Engineer: The target is the bacterial oxalate decarboxylase OxdC: MFVYNKDVELSDLGGGVSRKILAYSDNIMSCEVYFETGAIGALHHHPHEQLTYVLSGSFEFTIGDEKKIVNQGDVLYKQPNVEHGCVCLEKGVLLDNFTPMRRDFIE

The starting binder is an antibody Fv: VH: QVQLQQSGAELVKPGASVKISCKASGYYFTDFPINWVKQRPGKGLEWIGQIYPLDDYTNYNGKFKGKATLTADKSSSTAYMQFSSLTSEDSAVYFCARQNNNYRPKFAYWGQGTTLTVSS VL: DIQMTQTTSSLSASLGDRVSISCRASQDISNFLNWYQQKPDGTVKLLIHYASKLASGVPSRFSGSGFGTDYSLTITNLEQEDIATYFCQQIFNSKYTFGAGTKLEIK

Where do they meet?

Analyst: The heavy chain (HC) covers target H44 to H48 and the charged R103, D104 and E107, while the light chain (LC) reaches target G15, I40, A42 and E83. Binder residues carry HC or LC, and unmarked residues are the target's. Numbering is sequential along each chain, with no antibody scheme. All structures and binding changes here are predictions, not measurements. Each trial modifies the parent, the best design so far.

Engineer: The first trial is HC N102→D/LC F92→L. The asparagine rests against H44, and the phenylalanine grazes L43. What happens?

Analyst: The pair is predicted to be harmless, and the parent stays. HC D102 leaves H44 and only brushes D104 and F105, while LC L92 forms a hydrogen bond with L43, backbone to backbone. The loss and gain may cancel.

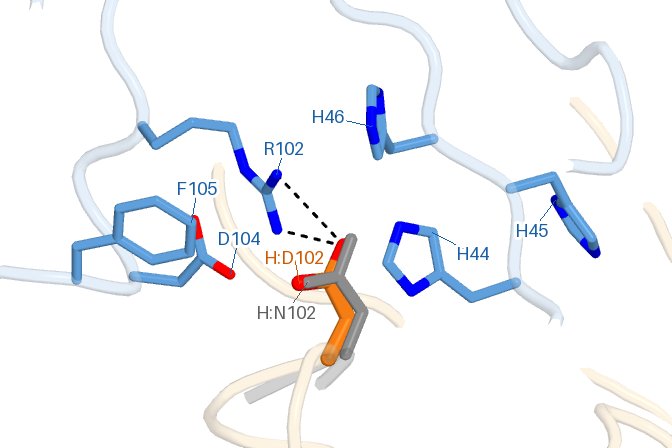
HC N102→D near target H44, D104 and F105, with the old side chain gray, the new one orange and target residues blue. Each close-up shows one of several predicted models, with close polar atoms joined by dashes; the text follows the consensus of the predictions, so the two can differ.

Engineer: What about HC D31→Y, in CDR-H1? The aspartate lies against R103 and makes a salt bridge with it.

Analyst: That design is predicted to bind more weakly. Tyrosine keeps the contact but cannot pair charges. HC R98 also loses its salt bridge to E107, and HC Y103 its hydrogen bond to D96, so the cost may come from wider disturbance.

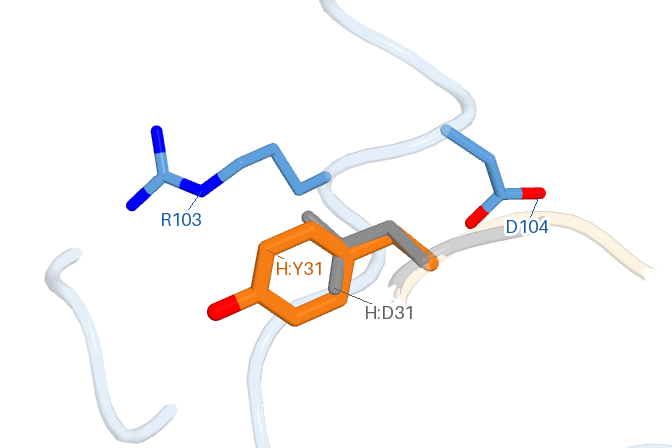
HC D31→Y beside target R103 and D104.

Engineer: Take HC D55→Y/LC F92→I. The aspartate touches P47 and hydrogen-bonds to N81, while the phenylalanine skims L43.

Analyst: This underperforms in silico. HC Y55 moves to P100, giving up N81, and HC Y57 shifts off H45. LC I92 gains a backbone bond to L43. The CDR-H2 rearrangement is a plausible cause, though neither change is isolated.

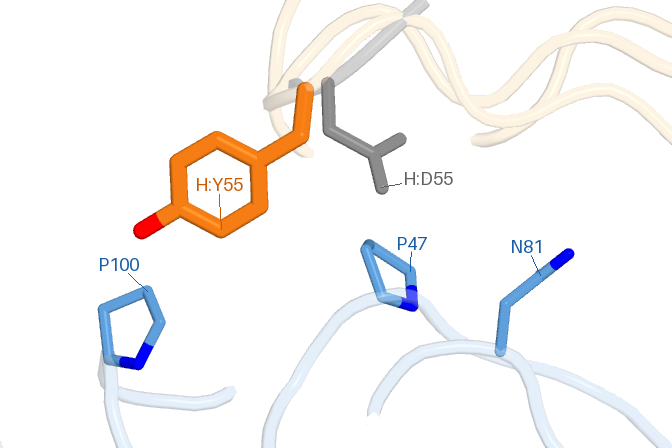
HC D55→Y with target P47, N81 and P100.

Engineer: How does HC Y103→F/LC K53→R fare? The CDR-H3 tyrosine contacts H44 and hydrogen-bonds to D96; the CDR-L2 lysine hardly reaches L13 and G14.

Analyst: It outperforms in silico and becomes the parent. Without the hydroxyl, HC F103 nestles against nonpolar L13 and V33 as well as H44. LC R53 makes a salt bridge to D12 and bonds to its backbone. Either the hydrophobic fit or the charge pair could account for the gain.

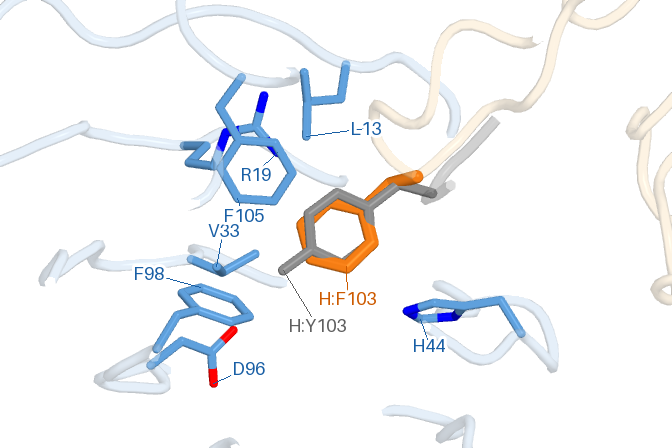
HC Y103→F among target L13, V33, H44 and D96.

Engineer: Consider HC Y28→V/HC Y57→A. The first tyrosine leans on R103, the second on H45 and N81.

Analyst: Predicted binding is much weaker. HC V28 has no lasting contact, HC A57 scarcely reaches N81, and E107 loses both HC F32 and HC R98. Removing two broad rings probably strips too much contact surface.

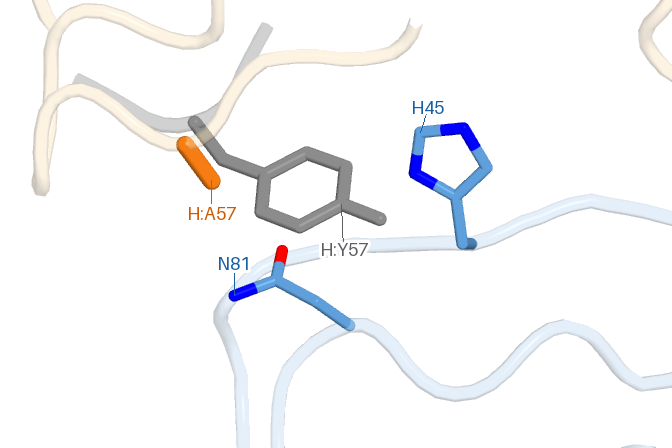
HC Y57→A beside target H45 and N81.

Engineer: And HC R104→Q? In the parent, this arginine hydrogen-bonds to the backbone of L13, G14 and I40.

Analyst: The change is predicted to be helpful and is carried forward. Glutamine keeps only the L13 bond, and HC F103 leaves V33 and H44. However, HC N101 now bonds to D104, and HC N102 to R19 through the backbone. A shorter, neutral side chain may let CDR-H3 settle more favorably.

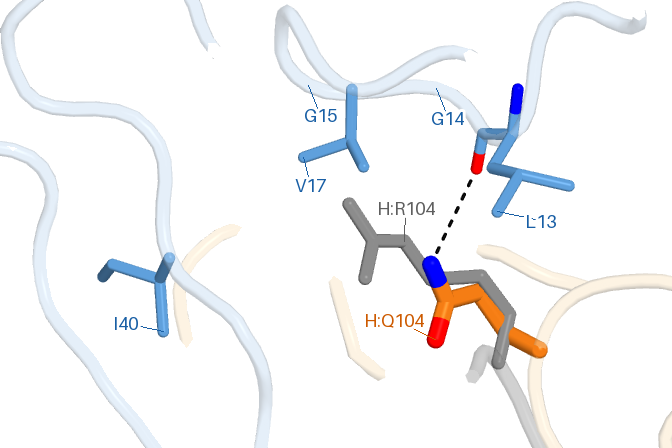
HC R104→Q near target L13, G14 and I40.

Engineer: What comes of HC L54→Y/HC N101→M? The leucine sits on P47 and H48, and the asparagine has that bond to D104.

Analyst: Together they are predicted to be harmful. HC Y54 spans P47 and P100, but HC M101 only skims its neighbors, and HC N102 loses a backbone bond to D104. I suspect the methionine, which cannot replace an amide's hydrogen bond to a carboxylate.

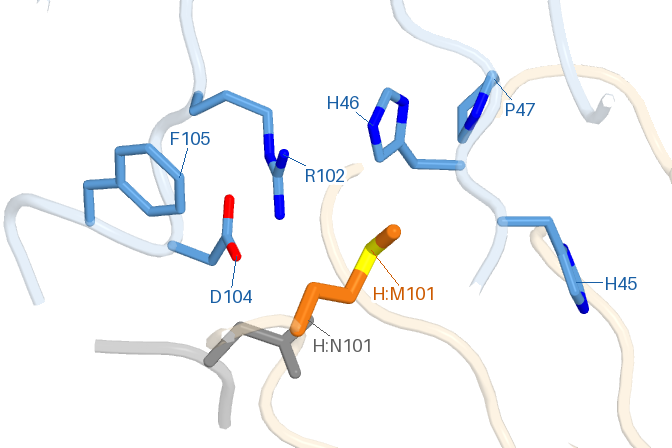
HC N101→M near target R102, D104 and F105.

Engineer: In CDR-L3, LC S94 hydrogen-bonds to E83. What does LC S94→Y do?

Analyst: It underperforms the parent in silico. The ring lies against H45 and E83, but the serine's bond disappears, as does one from HC N59 to H45. Bulk here seems to crowd out polar contacts.

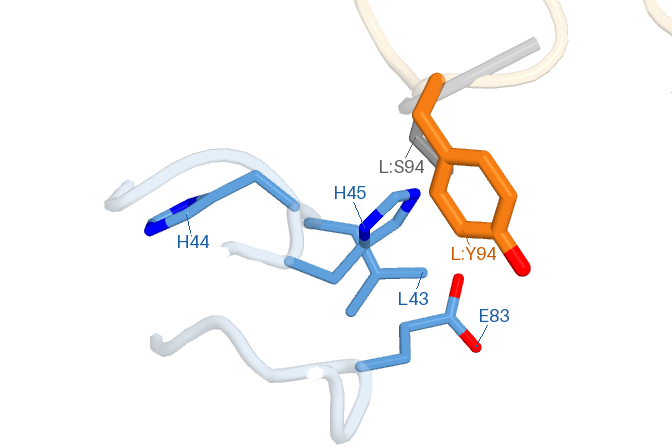
LC S94→Y beside target H45 and E83.

Engineer: Suppose it is LC F32→P/LC S94→R. The phenylalanine covers I40 and A42, and the serine again starts bonded to E83.

Analyst: That is predicted to bind far more weakly. LC R94 forms a salt bridge with E83, yet HC N59 again loses H45. LC P32 has no persistent contact, and the LC R53 bridge to D12 breaks. Uncovering a hydrophobic patch probably adds to the cost of crowding.

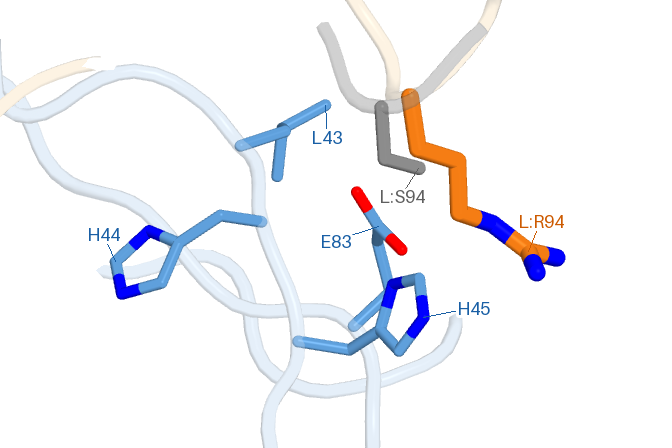
LC S94→R beside target H45 and E83.

Engineer: Now HC Y57→H/HC Q104→G. The tyrosine contacts H45 and N81; the glutamine bonds to the L13 backbone.

Analyst: The predictions mark this pair as harmful. The smaller histidine ring keeps only N81, glycine makes no stable contact, and HC N102 loses R19 and E107. Both lost surface and a looser CDR-H3 could contribute.

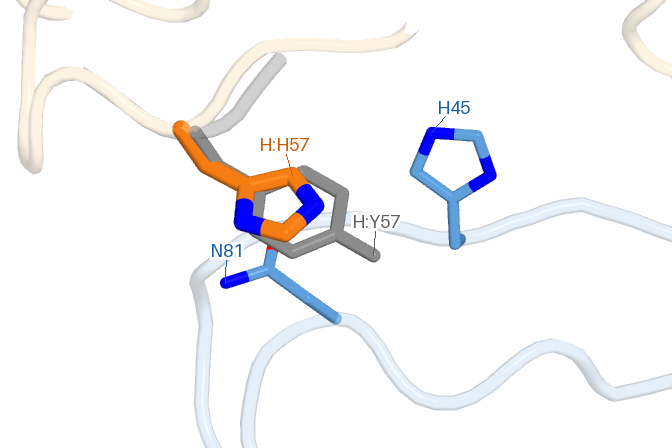
HC Y57→H with target H45 and N81.

Engineer: How about HC Y28→V/HC R98→K? The tyrosine rests on R103, and the arginine makes a salt bridge with E107.

Analyst: Binding is predicted to weaken. Valine still touches R103 this time, but lysine loses E107 despite keeping the charge. Arginine's reach may matter, though the smaller valine could share the blame.

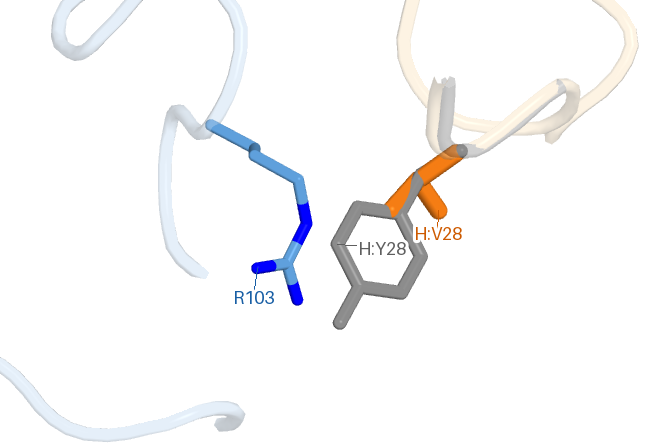
HC Y28→V beside target R103.

Engineer: What of HC Y28→L/HC N100→L? The tyrosine has its R103 contact, and the asparagine just brushes E107.

Analyst: This performs about like the parent in silico and is not kept. HC L28 holds R103, while HC L100 has no regular partner. An aromatic ring at HC position 28 appears optional.

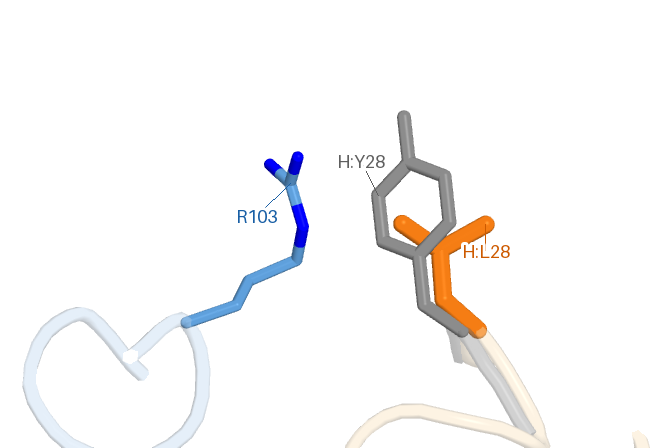
HC Y28→L beside target R103.

Engineer: Then HC D31→A/HC N102→H. The aspartate pairs with R103. The asparagine touches F105 and E107 and has backbone-mediated bonds to R19 and D104.

Analyst: They are predicted to be harmless, so the parent stands. Alanine touches R103 without a salt bridge, histidine bonds to R19 and lies on F105, and HC N101 loses D104. The contacts don't explain why these losses are tolerated, but they caution against calling either interaction essential.

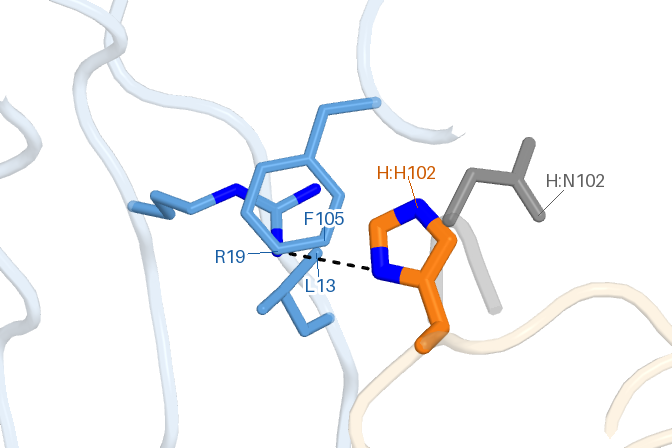
HC N102→H near target L13, R19 and F105, with the old binder laid onto the new pose.

Engineer: What happens with HC N100→R/LC F92→S? The asparagine only skirts E107, and the phenylalanine A42 and L43.

Analyst: It underperforms by a wide margin in silico. HC R100 bonds to the backbone of D104 and E107, but HC N102 abandons R19, D104 and F105 for H45. LC S92 remains marginal. The arginine may displace its neighbors in the loop, though the serine's share is unknown.

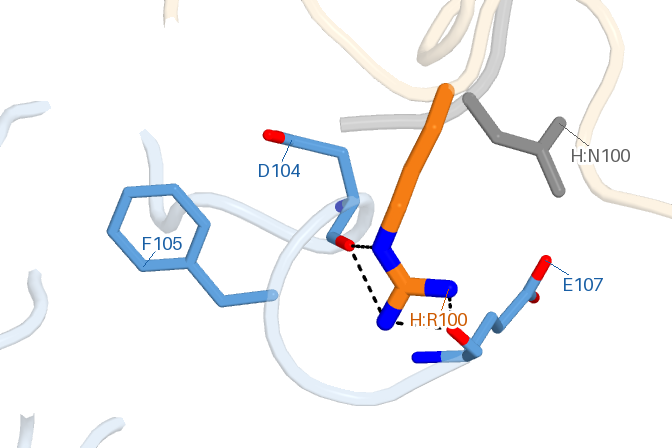
HC N100→R with target D104, F105 and E107.

Engineer: Take HC Y52→H/HC L54→Y. The tyrosine lies along H46, P47 and H48 and bonds to D104; the leucine touches P47 and H48.

Analyst: This design is predicted to bind more tightly and becomes the parent. HC H52 keeps just P47, while HC Y54 spans P47 and P100. Aromatic rings pack well against proline, which may outweigh the lost contacts. The same tyrosine was in an unfavorable pair with HC M101, so context seems to matter, and neither change earns sole credit.

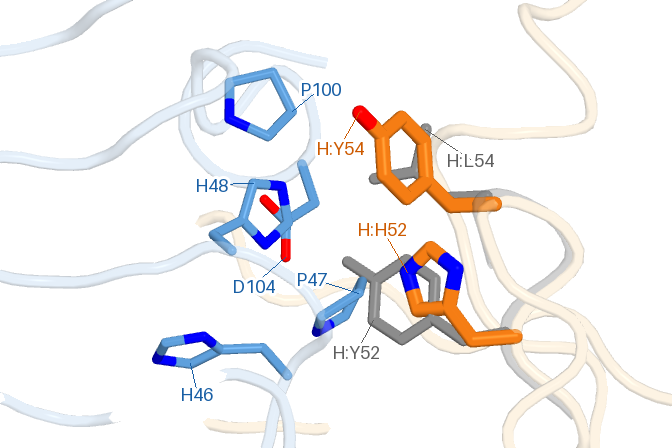
HC Y52→H/HC L54→Y among target H46, P47, H48, P100 and D104.

Engineer: And HC Y28→W/HC Q50→L? The tyrosine sits on R103, and the glutamine is just within reach of H45.

Analyst: Predicted binding is essentially unchanged, so neither is kept. Tryptophan retains R103, leucine settles against H45, and HC R98 regains a salt bridge to E107 that this parent lacks. Why these additions bring no benefit is unclear.

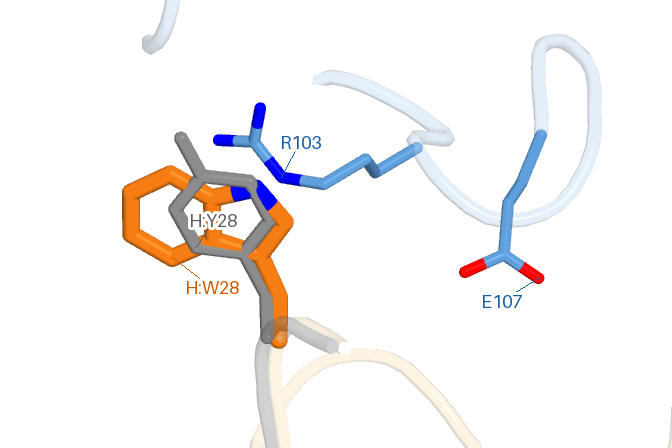
HC Y28→W near target R103 and E107.

Engineer: Which design is best overall?

Analyst: The one carrying HC Y52→H/HC L54→Y/HC Y103→F/HC R104→Q/LC K53→R. It is predicted to bind far more tightly than the start, with a confidently modelled interface: VH: QVQLQQSGAELVKPGASVKISCKASGYYFTDFPINWVKQRPGKGLEWIGQIHPYDDYTNYNGKFKGKATLTADKSSSTAYMQFSSLTSEDSAVYFCARQNNNFQPKFAYWGQGTTLTVSS VL: DIQMTQTTSSLSASLGDRVSISCRASQDISNFLNWYQQKPDGTVKLLIHYASRLASGVPSRFSGSGFGTDYSLTITNLEQEDIATYFCQQIFNSKYTFGAGTKLEIK

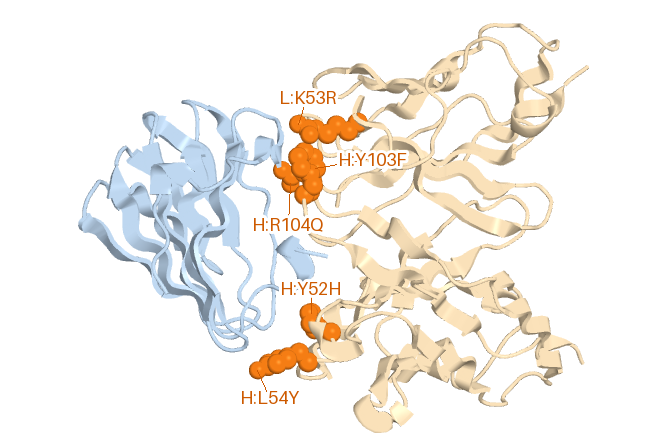
The whole final complex, with the target pale blue, the binder pale orange and side chains that differ from the start as orange spheres.

Engineer: So what does this target want from a binder?

Analyst: The predictions favor aromatic rings on its exposed patches: HC Y54 across P47 and P100, with HC H52 alongside; HC Y57 on H45 and N81; HC F103 by L13; and LC F32 over I40 and A42. They favor modest polar side chains between these: HC Q104 at the L13 backbone, HC N101 at D104, HC D55 at N81 and LC S94 at E83. LC R53 and HC D31 complement the charges of D12 and R103, although the latter bridge may be dispensable. HC position 28 appears to accept leucine or a large ring against R103.

They disfavor tyrosine at HC position 31, bulk at LC position 94 and, at HC position 104, the original arginine. On the evidence of paired changes, they also argue against shrinking HC Y57 or LC F32, replacing HC D55 or HC R98, valine at HC position 28, and arginine at HC position 100. A new hydrogen bond or salt bridge seems worth little if it displaces its neighbors.